The target is a YkgJ family cysteine cluster protein: MQDKVDSKKHTQESIIKKDGFDFAFNTGKCSECGGKCCYGESGYIFASIAEIERISAFLNIPFEDFCLRYIKKVGTRFSLIEKKCDDVEKGISCVFFDEKSLKCSIYEVRPKQCQTFPFWSMYKEDKNELVSRCIGVII

The starting binder is an antibody Fv: VH: QITLKESGPTLVKPTQTLTLTCTFSGFSLSDSGVTISWIRQPPGKALEWLALIYGSDNTRNNPSLKSRLTVTKDTSKNQVVLTMTNMDPVDTATYYCARIFLLDTFDYWGQGTLVTVSS VL: DIQMTQSPSSLSTSVGDRVTITCRASQGIDNLLAWYQQKPGKAPKLLIYEANFYLSGVASRFSGSGSGTDFTFTISSLQPEDVATYFCQQHYSLVITFGQGTKLEIK

Folding the sequences together gives this model.
Amino acid sequence: MQDKVDSKKHTQESIIKKDGFDFAFNTGKCSECGGKCCYGESGYIFASIAEIERISAFLNIPFEDFCLRYIKKVGTRFSLIEKKCDDVEKGISCVFFDEKSLKCSIYEVRPKQCQTFPFWSMYKEDKNELVSRCIGVII
Amino acid sequence: QITLKESGPTLVKPTQTLTLTCTFSGFSLSDSGVTISWIRQPPGKALEWLALIYGSDNTRNNPSLKSRLTVTKDTSKNQVVLTMTNMDPVDTATYYCARIFLLDTFDYWGQGTLVTVSS
Amino acid sequence: DIQMTQSPSSLSTSVGDRVTITCRASQGIDNLLAWYQQKPGKAPKLLIYEANFYLSGVASRFSGSGSGTDFTFTISSLQPEDVATYFCQQHYSLVITFGQGTKLEIK
Repeated sequence: MQDKVDSKKHTQESIIKKDGFDFAFNTGKCSECGGKCCYGESGYIFASIAEIERISAFLNIPFEDFCLRYIKKVGTRFSLIEKKCDDVEKGISCVFFDEKSLKCSIYEVRPKQCQTFPFWSMYKEDKNELVSRCIGVII
Repeated sequence: QITLKESGPTLVKPTQTLTLTCTFSGFSLSDSGVTISWIRQPPGKALEWLALIYGSDNTRNNPSLKSRLTVTKDTSKNQVVLTMTNMDPVDTATYYCARIFLLDTFDYWGQGTLVTVSS
Repeated sequence: DIQMTQSPSSLSTSVGDRVTITCRASQGIDNLLAWYQQKPGKAPKLLIYEANFYLSGVASRFSGSGSGTDFTFTISSLQPEDVATYFCQQHYSLVITFGQGTKLEIK
């Protein structure tokens, strides 16, 4: 429910909402988070060809070389590869998670899947894990 | 309070080089993940994206104009600079700088500056 | 480049009416479409991105939908402060492109 119009600009925090979700998200909190969405259990970070092109351009790596180094096929889709974290408690991370800075090294061009987090359908019904991992979530 | 402001000449002669400066307040270019873009709007026409500069200093230019455009930044002055060579009357437009939000969208824009190219 | 075609180019309607604006991409762009509001003499304001993600402070009467090539922006009940030009932007391609806009006025 949005029953008021923000007549002032958004503050330094960018709060976003999506239809069908009962929480909001403060994107400004990602700088404080420690990158918790980038590590844990093994999974896929799917990226379209256009997204891969954007990442390779951002990193100044030729597209074909980038794909050979950082992309794997999963059926008909493409995913960024993963790595094992040096910190055993963190488990598996995206290859672009930098354990020293605790930040995504491609944050500005991260795939849509990462940019739309936490608005994933799995969190419509059970937010417990989400709230414990993401300080940007606003109930 | 986040603001962006464009500054530079409002009248340029054909063949001259345009230099526009975008000055920011309320955030710093030294903040991680800050990307700034230049966009123009010719009178009565659609917006046209020109170029952007990432926090890493890598840039991305509109291919139709790439040889004419240079974008640089001065983090200590909190400024981004657009240089556009060989101006022509068709380049008459309002020029905006804007901050990238998510997925190449723009959440904060300057007020714009009209640049007229004529003899 | 991906061309963005908006319709109508202008629209004049009454307070309280439902307003519908469409945007068509020349190729598939998934759901990576944004909508902006631009009032005269002002910079554009981002309302919606990725077809239906809303920035804070966007009134509930504004909505977006669509995927692929066909997208719709709707104002459920037009208010006087909604007089503006509305335009779409695809944010799928490395070359960012915008629609030409729809000028919305009140009769």

Numbering runs sequentially along each chain. Binder residues always carry VH or VL, and unprefixed residues belong to the target.

The site combines helices and loops. The binder's VL CDR2 lies along the loop from Ile15 to Asp19, VH CDR2 meets Phe58, Glu108 and Val109, and VH CDR3 reaches Ile16, Arg54 and Gln115. All structures and outcomes here are computed predictions, not measurements. Each mutant is compared with the template, the best design so far.

## VH Ser32Gly/VL Phe53Tyr

VH Ser32 grazes Lys103, while VL Phe53 rests against Lys18, Thr116 and Phe119. Would glycine and tyrosine here hurt how the binder sticks?

No, the prediction shows no real effect, and the template stays. VH Gly32 has no stable contact, and VL Tyr53 keeps Lys18 and Phe119 but loses Thr116. Retaining an aromatic ring may be enough.

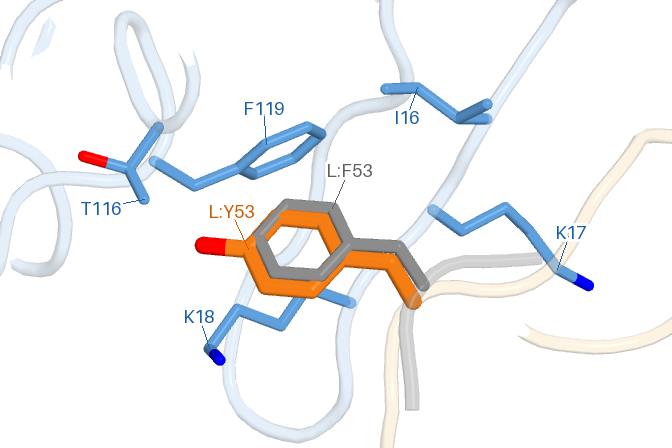
VL Phe53Tyr near Lys18, Thr116 and Phe119, with the old side chain gray, the new one orange and target residues blue. Dashes in these pictures mark polar contacts in a single prediction; the text follows the consensus of the predictions, so the two can differ.

## VL Asp30Glu/VL Asn31Phe

VL Asp30 has no lasting contact, but VL Asn31 hydrogen-bonds to Lys112. Would this pair be a step backward?

Yes, predicted binding worsens. VL Glu30 still finds no partner, and VL Phe31 only brushes Lys112. Losing a polar partner for the lysine is a plausible cause, though neither substitution is tested alone.

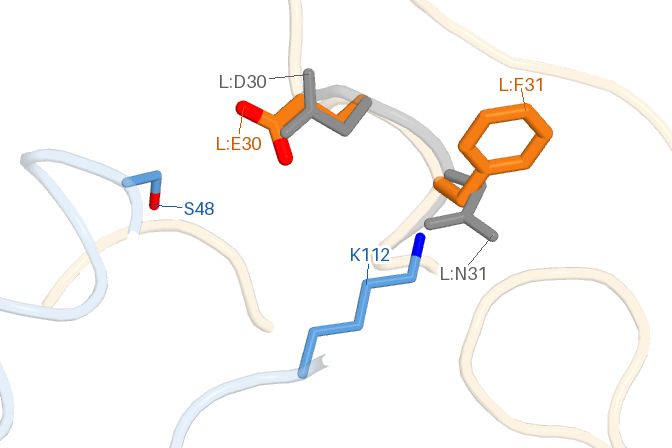
VL Asp30Glu/VL Asn31Phe with the target's Ser48 and Lys112.

## VH Gly55Ser/VL Leu94Asn

VH Gly55 hydrogen-bonds to Glu108 through its backbone, and VL Leu94 leans on Arg54. Is binding lower or higher with serine and asparagine?

Higher, by prediction, and this becomes the template. VH Ser55 adds a side-chain hydrogen bond to Glu108. VL Asn94 stays against Arg54 and hydrogen-bonds to it and to the Ala50 backbone. Small polar groups seem to suit these charged patches, but either substitution could carry the gain.

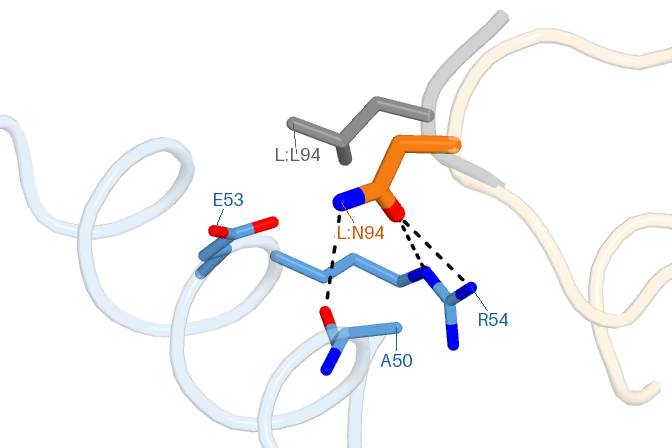
VL Leu94Asn beside Ala50, Glu53 and Arg54.

## VL Phe53Gln/VL Ser56Met

VL Phe53 covers Lys18, Thr116 and Phe119, while VL Ser56 sits against Ile15, their backbones hydrogen-bonded. Do these substitutions make a better or a worse binder?

A far worse one is predicted. The complex cannot be modelled reliably, so the new contacts are unknown. Removing the ring, crowding the backbone pairing with methionine, or both could unsettle VL CDR2.

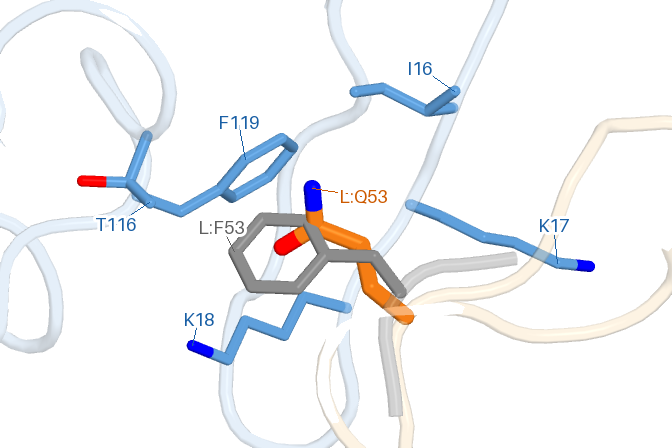
VL Phe53Gln with Lys18, Thr116 and Phe119.

## VH Phe101Ser/VH Asp107Asn

VH Phe101 presses on Ser14 and Ile16, and VH Asp107 just reaches Ser14. Is replacing them bad news for binding?

Yes, the modelled news is bad. VH Ser101 holds no steady contact, VH Asn107 skims Glu13, and VL Glu50 stops packing against Lys112. Serine is probably too small to cover the hydrophobic Ile16.

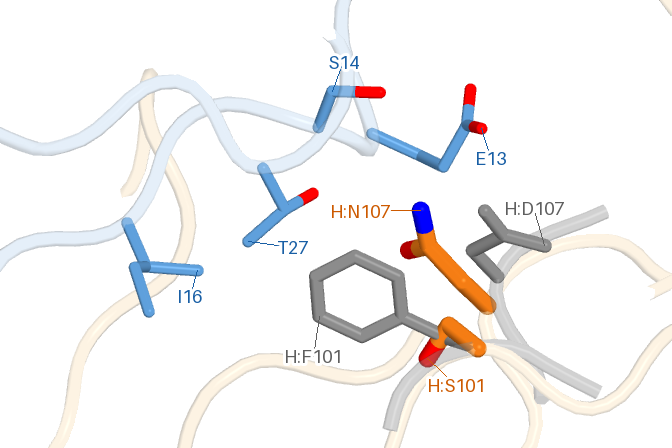
VH Phe101Ser/VH Asp107Asn near Glu13, Ser14 and Ile16.

## VH Arg60Lys/VL Tyr54Asn

VH Arg60 sits near the similarly charged Arg54. VL Tyr54 pairs backbones with Lys17, and both packs against and hydrogen-bonds to Asp19. How does this mutant stack up against the template?

Behind it, in predicted binding. VH Lys60 leaves the like charges close, and VL Asn54 keeps only a faint touch on Lys17. VH Phe101 and VL Tyr49 also lose Ile16, suggesting that the tyrosine helps seat this whole target loop.

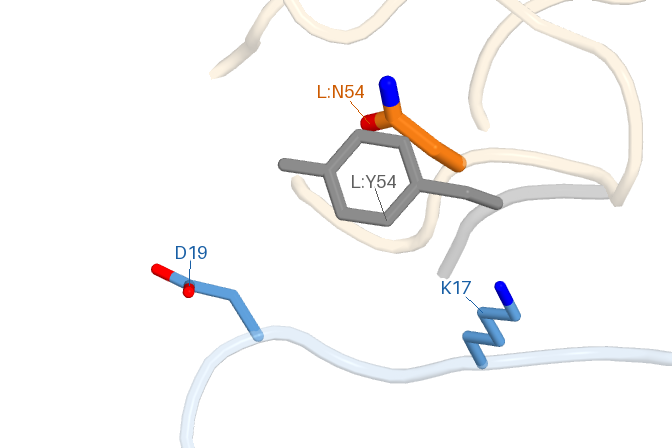
VL Tyr54Asn beside Lys17 and Asp19.

## VL Leu55Phe

VL Leu55 lightly touches Ile15 and Ile16. Would phenylalanine weaken the binder's hold?

No, little change is expected, so leucine stays. The ring meets Ser14 and VH Asp31 picks up His10, while VH Tyr54 loses its packing on Glu108. These shifts may cancel out.

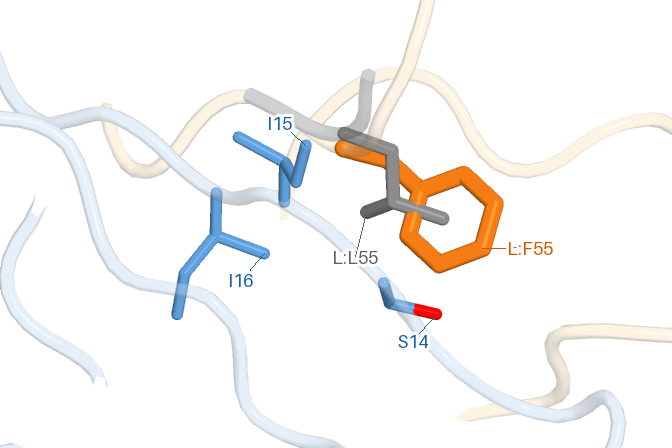
VL Leu55Phe alongside Ser14, Ile15 and Ile16.

## VH Gly33Pro

VH Gly33 makes only glancing contact with Glu108. Would proline be a step backward?

No, it is a predicted step forward and joins the template. Proline packs against Glu108 as VH Tyr54 gives up that contact, while VH Ser56 gains packing on Phe58 and VL Asn94 on Ala50. A compact side chain probably fills space that glycine leaves empty.

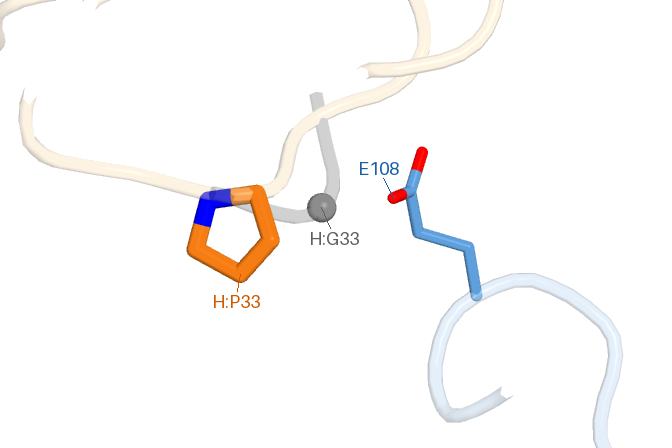
VH Gly33Pro next to Glu108.

## VH Asn58Leu/VL Asn94Asp

VH Asn58 hydrogen-bonds to the Phe58 backbone and lies against Phe58 and Asn60. VL Asn94 hydrogen-bonds to Ala50, Glu53 and Arg54. Is binding lower or higher once both are replaced?

Neither: it is computed to be essentially the same, and the template stands. VH Leu58 packs against Ala57 and Phe58, and VL Asp94 forms a salt bridge with Arg54. These contacts may offset the lost hydrogen bonds.

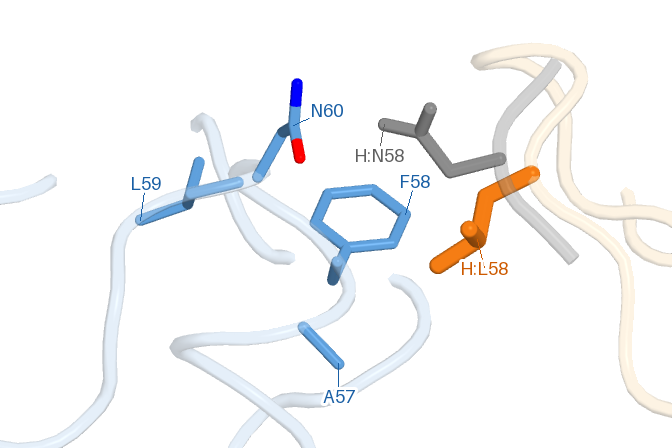
VH Asn58Leu near Ala57, Phe58 and Asn60.

## VH Pro33Tyr

VH Pro33 rests on Glu108. Does tyrosine make this a better or a worse binder?

A worse one, the prediction says. Tyrosine reaches Lys103 and Tyr107 as well as Glu108, but VH Ser56 loses its hydrogen bond to Phe58, VH Asn58 leaves Asn60, and VL Asn52 leaves Asp19. The large ring may win its contacts by nudging other loops out of place.

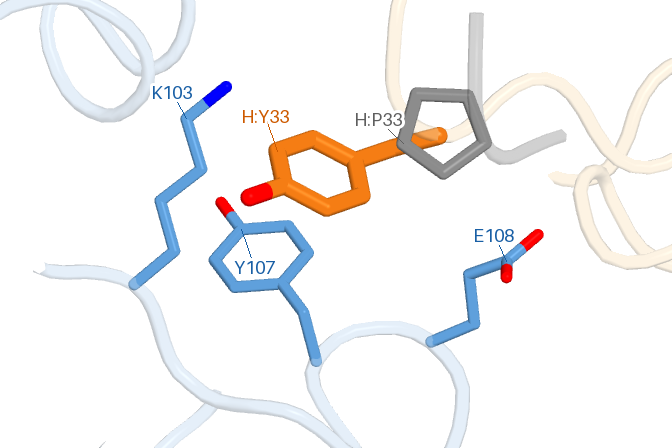
VH Pro33Tyr with Lys103, Tyr107 and Glu108.

## VH Val34Thr/VH Phe101Leu

VH Val34 brushes Glu108, and VH Phe101 now lies against Ser14, Ile16 and Thr27. Are threonine and leucine bad news here?

Yes, binding is predicted to suffer. VH Thr34 remains marginal, while VH Leu101 has no stable contact. Leucine, like serine, fails to replace the ring's packing, which suggests that size and shape matter beyond hydrophobicity.

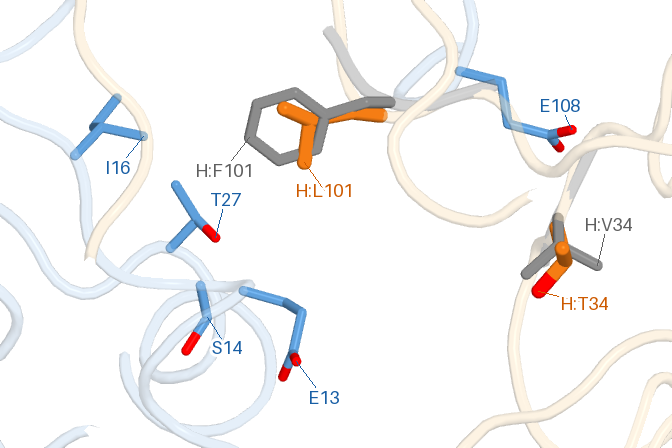
VH Val34Thr/VH Phe101Leu with Ser14, Ile16, Thr27 and Glu108.

## VH Pro33Asp/VL Leu32Ser

VH Pro33 packs against Glu108, and VL Leu32 against Lys112. Where does this mutant stand relative to the template?

Ahead in modelled binding, so both substitutions carry forward. VL Ser32 hydrogen-bonds to Lys112 as VL Asn31 lets go, while VL Glu50 gains Thr116 and VL Phe53 gains Ile16. VH Asp33 keeps the packing on Glu108 but brings two negative charges together. The VL gains may outweigh that repulsion, though the pair cannot be separated.

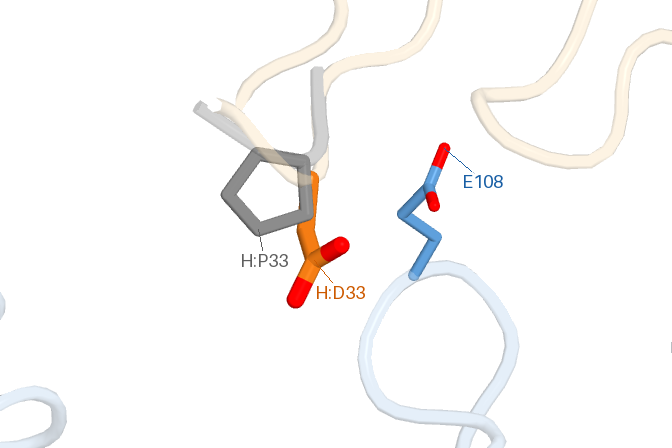
VH Pro33Asp beside Glu108.

## VL Ser93Tyr/VL Asn94Met

VL Ser93 scarcely reaches Arg54, while VL Asn94 hydrogen-bonds to Ala50, Glu53 and Arg54. Would these larger residues hurt binding?

No, the computed effect is negligible, and neither is kept. VL Tyr93 bonds to Arg54 through its backbone, and VL Met94 lies against Glu53 and Arg54. Packing can apparently stand in for the asparagine's polar network.

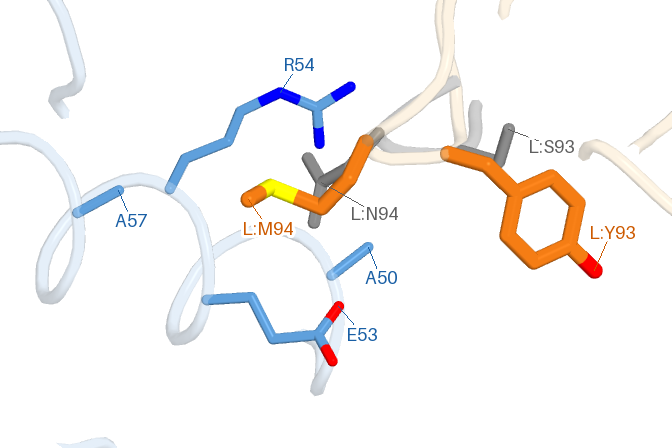
VL Ser93Tyr/VL Asn94Met near Ala50, Glu53 and Arg54.

## VH Leu102Ile/VH Tyr108His

VH Leu102 skims Thr27, Arg110 and Gln115, and VH Tyr108 grazes Gln12. Would this pair set the binder back?

No, the prediction is more like standing still, and the template is unchanged. VH Ile102 packs against Gln115, and VH His108 rests on and hydrogen-bonds to Gln12. The contacts do not explain why no gain follows.

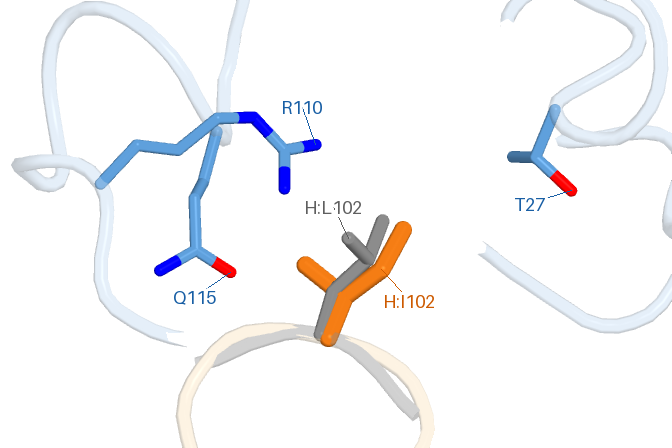
VH Leu102Ile with Thr27, Arg110 and Gln115.

## VH Leu103Tyr

VH Leu103 nestles against Lys112 and Gln115, its backbone hydrogen-bonded to the latter. Is binding lower or higher with tyrosine?

Much lower, as predicted here. Tyrosine keeps those contacts, while VH Ile2 loses Gln12 and VL Glu50 loses Thr116. That hardly accounts for so large a drop, though the ring may be too bulky for the space.

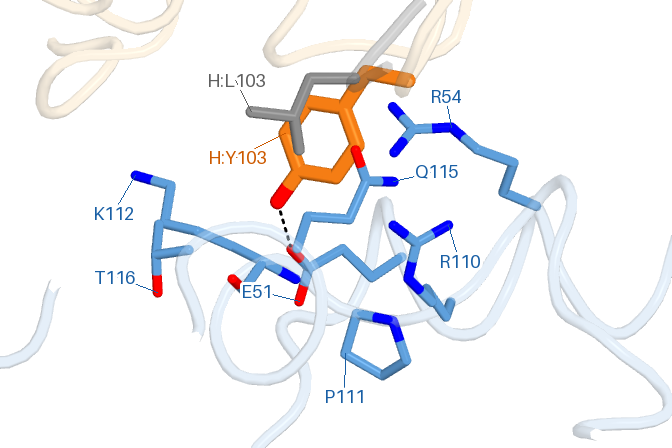
VH Leu103Tyr among Arg54, Lys112, Gln115 and Thr116.

## What this target wants

The best design is the VH Pro33Asp/VL Leu32Ser mutant. It differs from the start by VH Gly33Asp/VH Gly55Ser/VL Leu32Ser/VL Leu94Asn and is predicted to bind far better, with a confidently modelled interface.

Its sequence is: VH: QITLKESGPTLVKPTQTLTLTCTFSGFSLSDSDVTISWIRQPPGKALEWLALIYSSDNTRNNPSLKSRLTVTKDTSKNQVVLTMTNMDPVDTATYYCARIFLLDTFDYWGQGTLVTVSS VL: DIQMTQSPSSLSTSVGDRVTITCRASQGIDNSLAWYQQKPGKAPKLLIYEANFYLSGVASRFSGSGSGTDFTFTISSLQPEDVATYFCQQHYSNVITFGQGTKLEIK

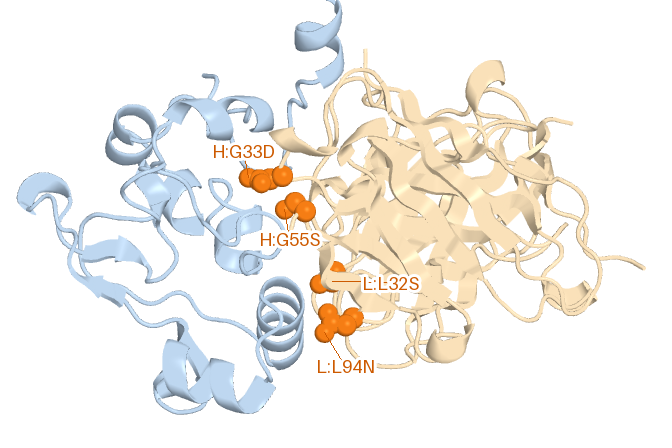
The final complex, with the target pale blue, the binder pale orange and side chains that differ from the start as orange spheres.

The predictions favor aromatic rings along the target's Ser14 to Asp19 loop: VH Phe101, VL Tyr54, and phenylalanine or tyrosine at VL 53, with VL Ser56 pairing backbones with Ile15. Against Lys112 and Gln115, they strongly prefer leucine to tyrosine at VH 103.

Near the charged residues, they favor compact side chains: serine at VH 55 to hydrogen-bond with Glu108, proline or aspartate at VH 33 to pack against it, and a small polar partner for Lys112, such as VL Ser32. Around Arg54, which forms a salt bridge with VH Asp104, there is more freedom, since asparagine, aspartate and methionine at VL 94 all fare comparably.

Much of this rests on paired substitutions, so individual roles remain inferences. With that caveat, the predictions advise against stripping the rings from the loop contact, facing Lys112 with phenylalanine at VL 31, or putting tyrosine at VH 33 or VH 103, even when its own contacts look good.